Target, a DUF3053 domain-containing protein from an unclassified Acidovorax: MSHTVFSRRQTLTRLGALALGSGLLLTGCSAEPKERKAFIAFLQTEVLGKSRRSMPLLNDKLRKELGGYAAHYEIITNFNQATNDKVMLKSMRELQFVRTLAGYRDKRESVKQALVEIPLAQANLEAELKKANEAKAALKQPEDLKKVYDPVYDRLVSAQARITLEMLPPMQRMMNIVLDLLALVENNPQQLSISGMQIEAKSQAMLDKVNALSKKAEAETATIERLEKELKQLFG

Starting binder, a nanobody (VHH): EVQLVESGGGLVQAGGSLRLSCVASGINIRYSAMAWYRQPPGNERDWVATIVRFAYAYADSVKGRFTVSRDNAKNTLYLQMNSLEPEDTATYYCWDRDNGIWGQGTLVTVSS

In silico complex, binder last:
Amino acid sequence: MSHTVFSRRQTLTRLGALALGSGLLLTGCSAEPKERKAFIAFLQTEVLGKSRRSMPLLNDKLRKELGGYAAHYEIITNFNQATNDKVMLKSMRELQFVRTLAGYRDKRESVKQALVEIPLAQANLEAELKKANEAKAALKQPEDLKKVYDPVYDRLVSAQARITLEMLPPMQRMMNIVLDLLALVENNPQQLSISGMQIEAKSQAMLDKVNALSKKAEAETATIERLEKELKQLFG
Amino acid sequence: EVQLVESGGGLVQAGGSLRLSCVASGINIRYSAMAWYRQPPGNERDWVATIVRFAYAYADSVKGRFTVSRDNAKNTLYLQMNSLEPEDTATYYCWDRDNGIWGQGTLVTVSS
């Protein structure tokens, strides 16, 4: 049984080898070592050697230079294209600069829409992560490439997805707390009024009702802040 | 261990202003229910103001004159006291409601 072929370029029968005789069939020149070296260099200089967010798309020239390794890179770019904007689309873009409870009141429909969008974004990210992981698991990569590819995959796919999936549930719970605070103010207009990021209460008893909601937010805030720090460390 | 240390008290004429500070350690003041109380000479402690993460409240006697605030970076609670009256004379205490911890107090004397 034919060995040997452990090499990625296993078989190439050359007509020149036939001219020399059948007993000396040689594999022809292979582009695989050049393509692999080009891919390693691309990952090192254009992805790892740039900002930690760097993920350039392949132009036609580079795609040709990478050969079959272009598909290895496209697992990463396809994942990011399929998940980009689907995690934090319309509602979160409308809410990203809101700094006051009055602002959240003015954008209440966006808060409610975020509660609809977050579970859908979570399901999409889980499905795309599964697809990317399965495609990666099917790859055959020599060790020199794996040492460079695996950290790129972790940064741009695995670690990013994990952090995002951990952040979505506490964000959803925070949106519910915002709605509860707005309802509390609106149900008690003689006792509570909005003042920027704060609520002014007419009594300590009414303040205590607001504080109960604040305590619900405490664990969620701590979790969100930790995950934001992890994301910052990931992308520098 | 939670500790609260008040400062900024002193003697001031009626109509004047003072700012009290309460430096906290052992807690993150950002998430705590913090309050100011005052104890006039010979009397019980009276509530002055409370601040929580998203809300604040004042006793009727100080509304419009006193402002409670905090600086989360310095882990410090403030009480800005304006238009002071002799009736504001008291020892002022910082209180961490969640842990039941009081500061040592700082004396404010308002002279007419």
């Amino acid at each position: 049984m034919s060995h040997t072929v452990f090499s990625r370029r296993q078989t190439l029968t050359r007509l020149g080898a036939l001219a020399l005789g059948s007993g000396l069939l040689l594999t022809g020149c292979s582009a695989e070592p050049k393509e692999r070296k080009a891919f390693i260099a691309f990952l090192q200089t254009e992805v790892l050697g740039k900002s930690r967010r760097s993920m350039p798309l392949l132009n036609d020239k580079l795609r040709k230079e990478l050969g079959g390794y272009a598909a290895h890179y496209e697992i990463i770019t396809n994942f990011n294209q399929a998940t980009n904007d689907k995690v934090m689309l319309k509602s979160m873009r409308e809410l990203q600069f809101v700094r006051t409870l009055a602002g959240y009141r003015d954008k209440r429909e966006s808060v409610k829409q975020a509660l609809v969008e977050i579970p859908l974004a979570q399901a999409n990210l889980e499905a795309e992560l599964k697809k990317a992981n399965e495609a990666k698991a099917a790859l055959k990569q020599p060790e020199d490439l794996k040492k460079v590819y695996d950290p790129v995959y972790d940064r741009l796919v695995s670690a990013q997805a994990r952090i995002t999936l951990e952040m979505l549930p506490p964000m959803q719970r925070m949106m519910n707390i915002v709605l509860d605070l707005l309802a509390l103010v609106e149900n008690n207009p003689q006792q509570l009024s909005i003042s920027g990021m704060q609520i002014e209460a007419k009594s300590q008893a009414m303040l205590d009702k607001v504080n109960a909601l604040s305590k619900k937010a405490e664990a969620e805030t701590a979790t969100i802040e930790r995950l934001e720090k992890e994301l910052k460390q990931l992308f520098g | 261990e939670v500790q609260l240390v008040e400062s900024g008290g002193g003697l001031v004429q009626a109509g004047g202003s003072l700012r009290l500070s309460c430096v906290a350690s052992g807690i993150n003041i950002r998430y705590s229910a913090m309050a100011w109380y005052r104890q006039p000479p010979g009397n019980e402690r009276d509530w002055v103001a409370t601040i929580v993460r998203f809300a604040y409240a004042y006793a009727d006697s100080v509304k419009g004159r006193f402002t409670v605030s905090r600086d989360n970076a310095k882990n410090t609670l403030y009480l800005q006291m304006n238009s002071l009256e002799p009736e504001d004379t008291a020892t002022y205490y910082c209180w961490d409601r969640d842990n039941g911890i009081w500061g040592q107090g700082t004396l404010v004397t308002v002279s007419s």

Residues are numbered sequentially along each chain, not by an antibody scheme. Every structure and every verdict on binding here comes from computation rather than experiment.

The site on the target combines a strand, around Gln198 to Ala201, with a helical stretch from Gln204 to Glu225. In the binder's CDR2 loop, Phe54 and Tyr56 form backbone hydrogen bonds with that strand, while Thr50, Val52 and Ala57 gather around target Leu207. Binder Trp47 and Thr50 hydrogen-bond to target Gln204. From CDR3, Arg97 and Asp98 form salt bridges with target Asp208 and Lys215 respectively, and from CDR1, Tyr31 rests against target Glu218.

## Proline at 55

Is Ala55→Pro an edit that gains affinity? No, predicted affinity falls sharply. Binder Ala55 sits against target Ile199 and Val210, between the two residues that pair with the strand, and with proline the candidate has no reliable placement on the target. Proline restricts the backbone and adds bulk, either of which could upset that pairing.

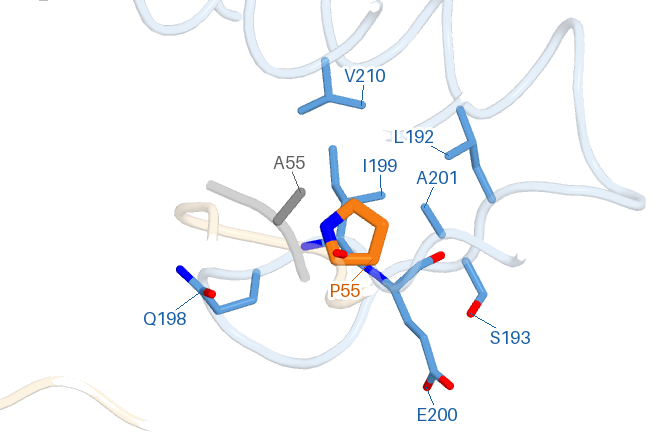
Ala55→Pro is laid onto the earlier design's pose near target Ile199 and Val210, with the old side chain gray, the new one orange and the target's residues blue. Dashes in these pictures mark polar contacts in a single prediction; the description keeps to bonds found in a majority of the models.

## Glycine at 58, phenylalanine at 97

Is the binder worse after Tyr58→Gly/Arg97→Phe than the best design so far? Yes, it is predicted to bind far worse. Binder Tyr58, in CDR2, only grazes target Ala201 and Lys202, whereas Arg97 pairs with target Asp208. No dependable complex emerges after the edits. Phenylalanine cannot keep the salt bridge and glycine may loosen CDR2, but their effects cannot be separated here.

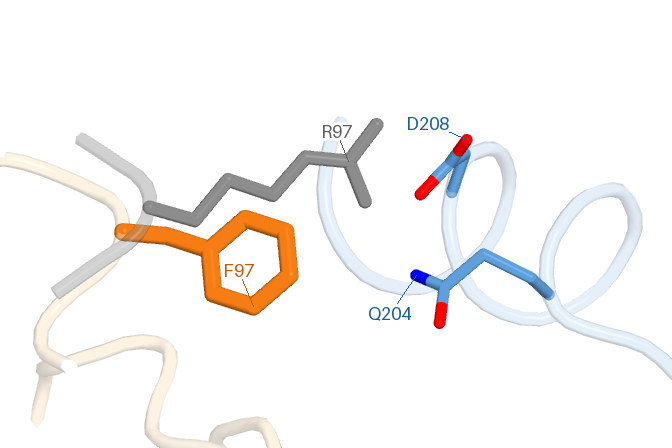
Arg97→Phe is shown with target Gln204 and Asp208.

## Prolines at 50 and 51

Is the binder improved by Thr50→Pro/Ile51→Pro? It appears not; modelled binding worsens greatly. Binder Thr50 hydrogen-bonds to target Gln204 and lies against Leu207, while binder Ile51 just brushes target Gln198. How the edited binder would sit is uncertain. The prolines remove a hydroxyl and two backbone hydrogen-bond donors, and probably distort the start of CDR2.

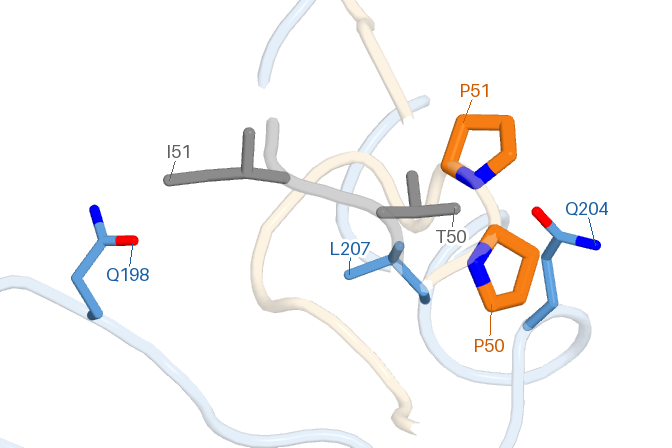
Thr50→Pro/Ile51→Pro is laid onto the earlier design's pose beside target Gln198, Gln204 and Leu207.

## Lysine at 30

If the Arg30→Lys candidate were made, would it lose grip on the target? No, its predicted grip stays about the same. In the starting design, Arg30 of CDR1 makes only glancing contact with target Glu225, and lysine finds no lasting partner. Keeping the positive charge at a loosely engaged position seems to change little. The starting design remains the best so far.

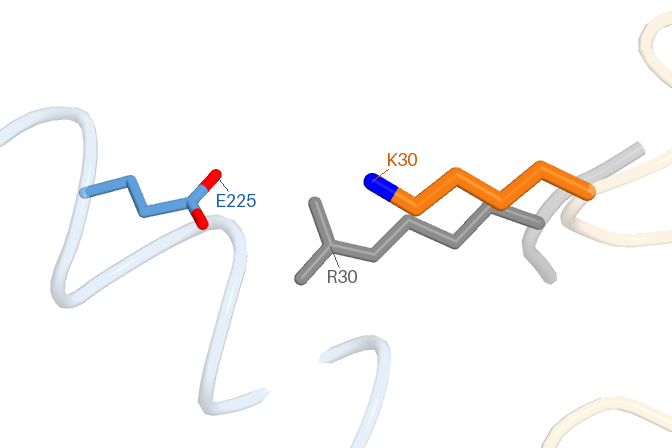
Arg30→Lys is shown with target Glu225.

## Phenylalanine at 31

Would you rate Tyr31→Phe as positive, negative or null for affinity? Positive, by prediction. Without its hydroxyl, this CDR1 ring still lies against target Glu218 and now also meets Thr221. Elsewhere, binder Arg53 gains a hydrogen bond to target Thr221, and binder Phe54 and Ala55 reach target Ala217 and Leu207 respectively. The less polar ring may let both loops settle closer to the helix. The edit is carried forward.

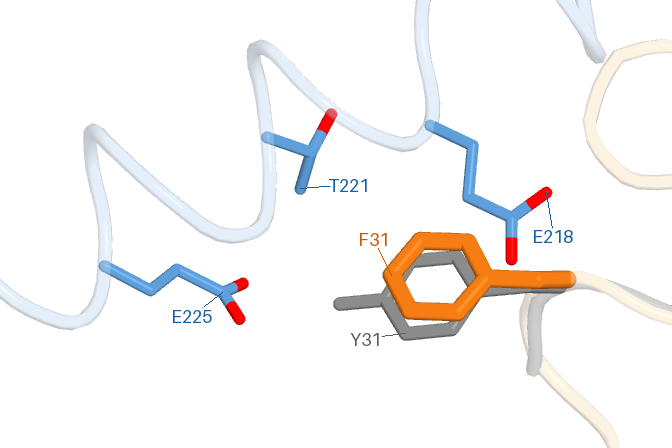
Tyr31→Phe is shown with target Glu218, Thr221 and Glu225.

## Methionine at 51

Would you expect Ile51→Met to help the binder engage the target? No, computed engagement seems unaffected. Either side chain at this CDR2 position only skims target Gln198, so exchanging one hydrophobic residue for another probably offers the interface nothing new. Ile51 stays.

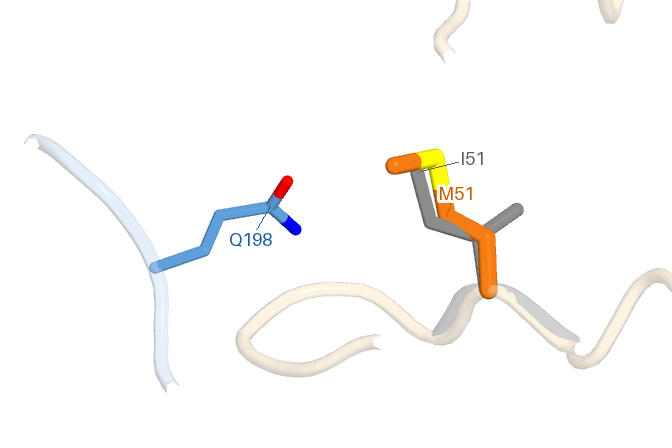
Ile51→Met is shown with target Gln198.

## Serine at 55, phenylalanine at 56

Does Ala55→Ser/Tyr56→Phe bring a gain in affinity? No, it greatly reduces predicted affinity. Binder Ala55 faces a hydrophobic patch of target Ile199, Leu207 and Val210. Binder Tyr56 hydrogen-bonds to target Ser195 and lies across Gln198 and Glu200. The candidate yields no trustworthy arrangement to compare with these. Serine puts a slightly larger, polar group into a greasy spot, and phenylalanine lacks the tyrosine hydroxyl, so either could contribute.

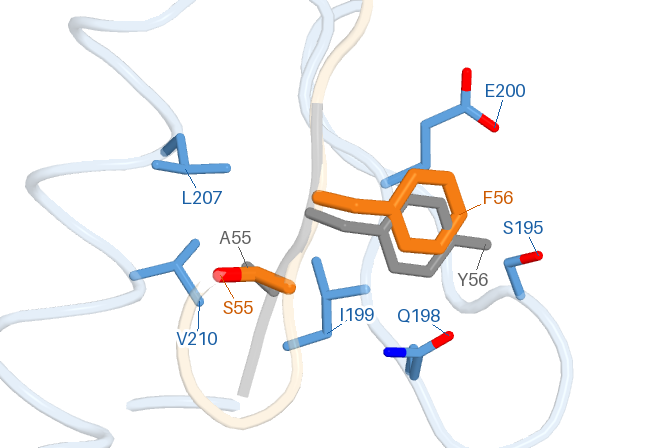
Ala55→Ser/Tyr56→Phe is shown with target Ser195, Gln198, Ile199, Glu200, Leu207 and Val210.

## Leucine at 50, asparagine at 53

Does Thr50→Leu/Arg53→Asn leave a worse binder than the best design so far? Yes, modelled binding is much worse. Before the edits, binder Thr50 hydrogen-bonds to target Gln204, and binder Arg53 to target Thr221 and, through backbone, Gln198. Afterwards the binder cannot be placed with any certainty. Leucine is bulkier than threonine and has no hydroxyl, and asparagine may be too short to reach Thr221, but neither edit is tested alone.

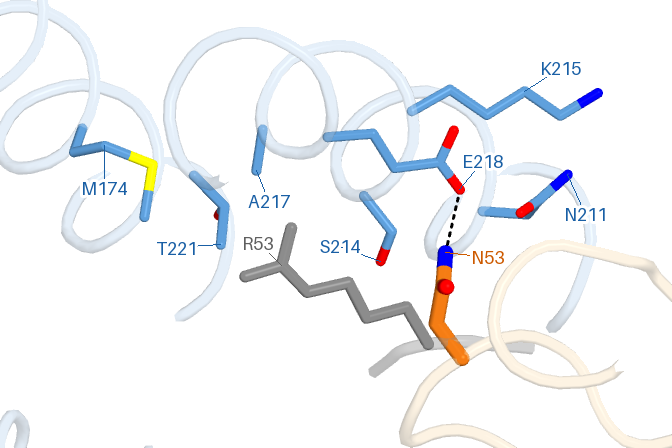
Arg53→Asn is shown with target residues including Ser214, Glu218 and Thr221.

## Valine at 56

Does Tyr56→Val improve the binder? It appears not; predicted binding hardly changes. Valine gives up the contacts with target Ser195 and Gln198, and binder Arg53 loses its backbone hydrogen bond to Gln198. Yet valine still touches target Glu200 and keeps the backbone bonds to Ile199 and Ala201. This suggests that strand pairing, which suits valine well, matters more here than the ring or its hydroxyl. Tyr56 is retained.

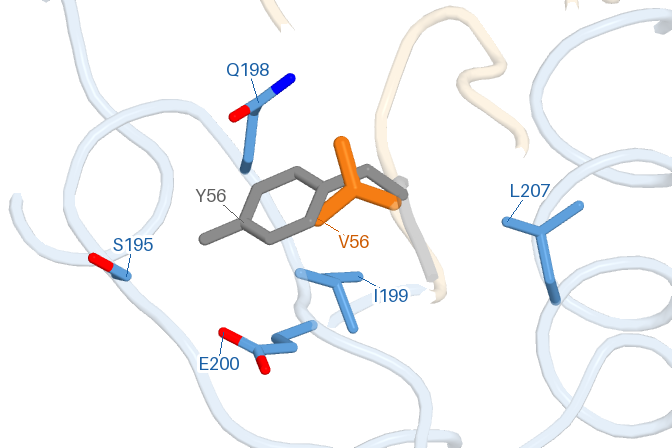
Tyr56→Val is shown with target Ser195, Gln198, Ile199 and Glu200.

## Histidine at 30

Would the Arg30→His candidate lose grip on the target? Yes, its grip is predicted to loosen. In the best design so far, which carries Phe31, binder Arg30 forms a salt bridge with target Glu225. Histidine, shorter and mostly uncharged, holds no consistent contact, and binder Phe31 and Arg53 both let go of target Thr221. The salt bridge may help secure this end of the interface.

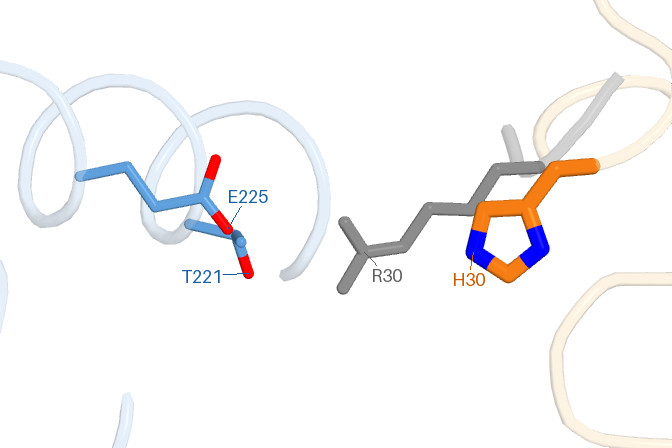
Arg30→His is shown with target Thr221 and Glu225.

## Phenylalanine at 30

Is Arg30→Phe positive, negative or null for affinity? Strongly negative, as computed. Phenylalanine finds no stable partner, so the bridge to target Glu225 disappears, along with the contacts of binder Phe31 and Arg53 with target Thr221. With lysine tolerated earlier and histidine unfavorable, this points to a preference for positive charge. The contacts do not explain why phenylalanine costs more than histidine.

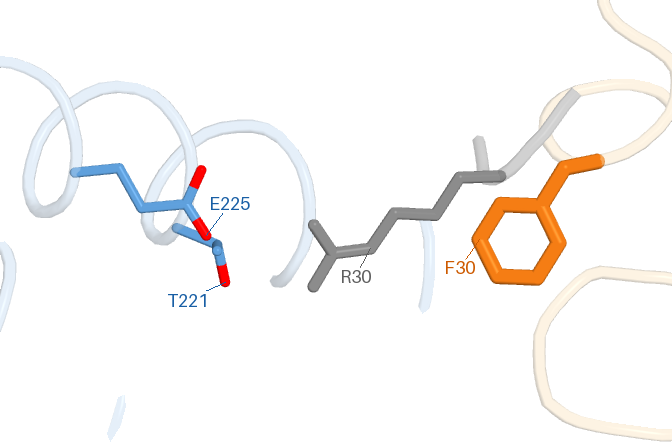
Arg30→Phe is shown with target Thr221 and Glu225.

## Glycine at 55

Would you expect Ala55→Gly to help the binder engage the target? Yes, it is predicted to help. The alanine methyl presses on target Ile199, Leu207 and Val210, whereas glycine only brushes these and Gln198. Next door, however, binder Phe54 gains a backbone hydrogen bond to target Ser214. Removing the methyl may let the loop draw closer or bend more comfortably, outweighing the lost packing. Gly55 joins Phe31 in the best design so far.

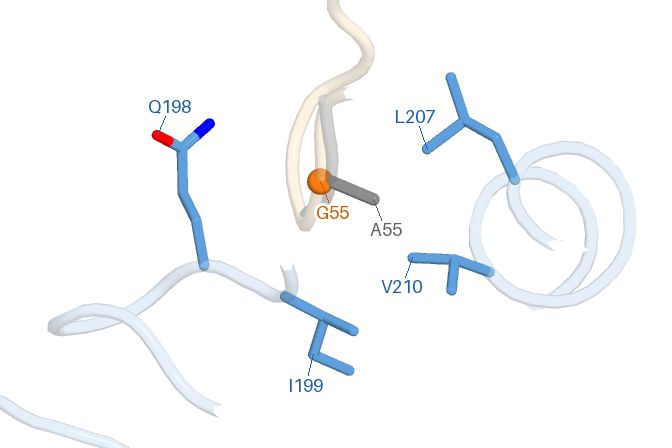
Ala55→Gly is shown with target Gln198, Ile199, Leu207 and Val210.

## Methionine at 55

Is Gly55→Met an edit that raises affinity? No, computed affinity drops steeply. Binder Gly55 lies lightly against target Gln198, Ile199, Leu207 and Val210, and with methionine no convincing bound position is found. A hydrophobic side chain matches much of that chemistry, but there is probably no room for one so long.

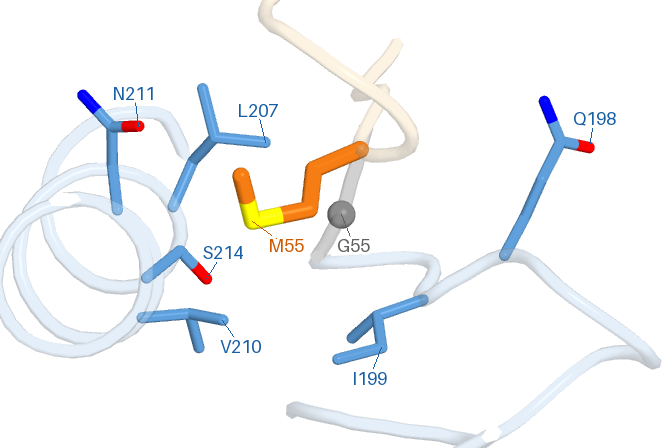
Gly55→Met is shown with target residues including Ile199, Leu207, Val210 and Ser214.

## Isoleucine at 55

Is the binder worse after Gly55→Ile than the best design so far? Yes, it is expected to bind far worse. Isoleucine does make real contact with target Leu207, Val210 and Asn211, and binder Arg53 picks up contacts with target Asn211 and Lys215 and a salt bridge to Glu218. But binder Arg30 loses its bridge to target Glu225, and binder Phe31 loses its backbone bond to target Lys215 and its contact with Thr221. The branched side chain seems to shift the binder, gaining local packing at the expense of CDR1.

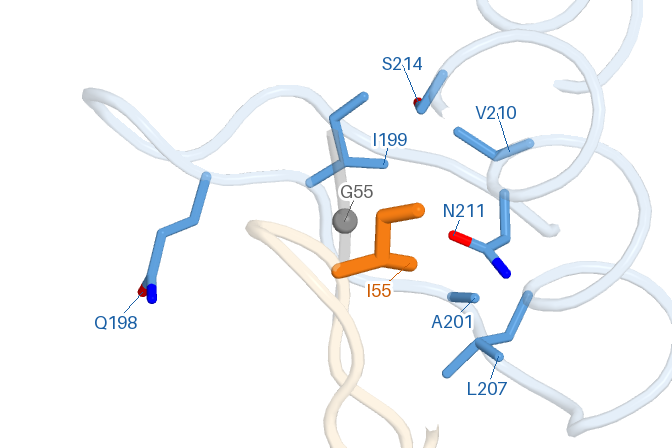
Gly55→Ile is shown with target residues including Ile199, Leu207, Val210 and Asn211.

## Tyrosine at 53, leucine at 54

Is the binder improved by Arg53→Tyr/Phe54→Leu? It appears so; predicted binding strengthens. Binder Tyr53 keeps arginine's contacts with target Ser214 and Thr221, including the hydrogen bond to the latter, and adds packing against Ala217 and a backbone bond to Gln198. Binder Leu54 no longer reaches target Leu213 or Ala217, but still meets Leu181 and Ser214 and keeps the backbone bonds to Ile199 and Ser214. The tyrosine ring may cover helix surface that the smaller leucine vacates, though neither edit can be credited alone. Both are kept.

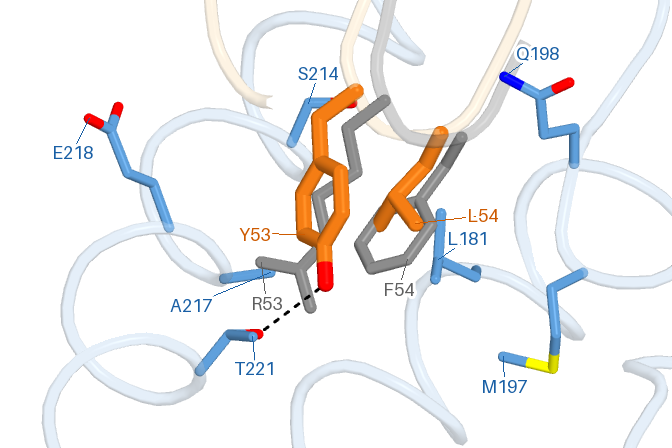
Arg53→Tyr/Phe54→Leu is shown with target residues including Leu181, Gln198, Ser214, Ala217 and Thr221.

## What the target wants

The best design overall carries Tyr31→Phe/Arg53→Tyr/Phe54→Leu/Ala55→Gly. It is predicted to bind far better than the starting design, with a confidently modelled interface.

Its sequence: EVQLVESGGGLVQAGGSLRLSCVASGINIRFSAMAWYRQPPGNERDWVATIVYLGYAYADSVKGRFTVSRDNAKNTLYLQMNSLEPEDTATYYCWDRDNGIWGQGTLVTVSS

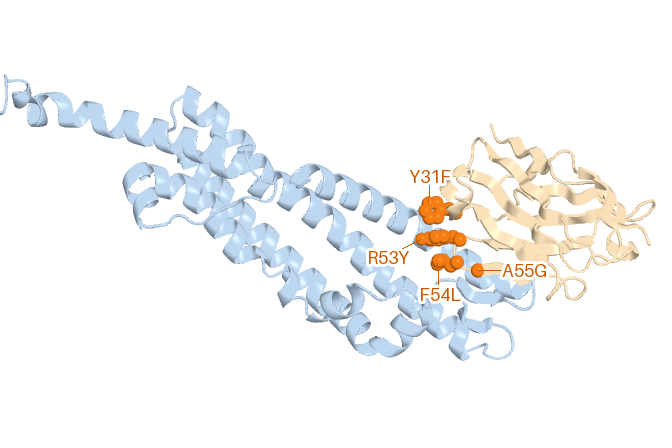
The whole final complex shows the target in pale blue and the binder in pale orange, with side chains that differ from the start as orange spheres.

The predictions favor a binder whose CDR2 backbone pairs with target Ile199 and Ala201 through positions 54 and 56. Position 56 accepts tyrosine or valine, while position 55 does best with glycine, despite its hydrophobic surroundings. Tyrosine at 53 together with leucine at 54 suits the helix surface around target Ser214 to Thr221.

In CDR1, they favor phenylalanine over tyrosine at 31 and a positive side chain at 30, facing target Glu225. The best design also preserves the hydrogen bonds from binder Trp47 and Thr50 to target Gln204, the packing of binder Val52 and Ala57 against target Leu207, and the salt bridges from binder Arg97 and Asp98 to target Asp208 and Lys215, although no candidate isolates their worth.

The predictions argue against bulk or proline at binder position 55, and against histidine or phenylalanine at 30. Less firmly, because these edits come in pairs, they also discourage serine at 55, prolines at the start of CDR2, and replacing Thr50 or Arg97 with hydrophobic side chains.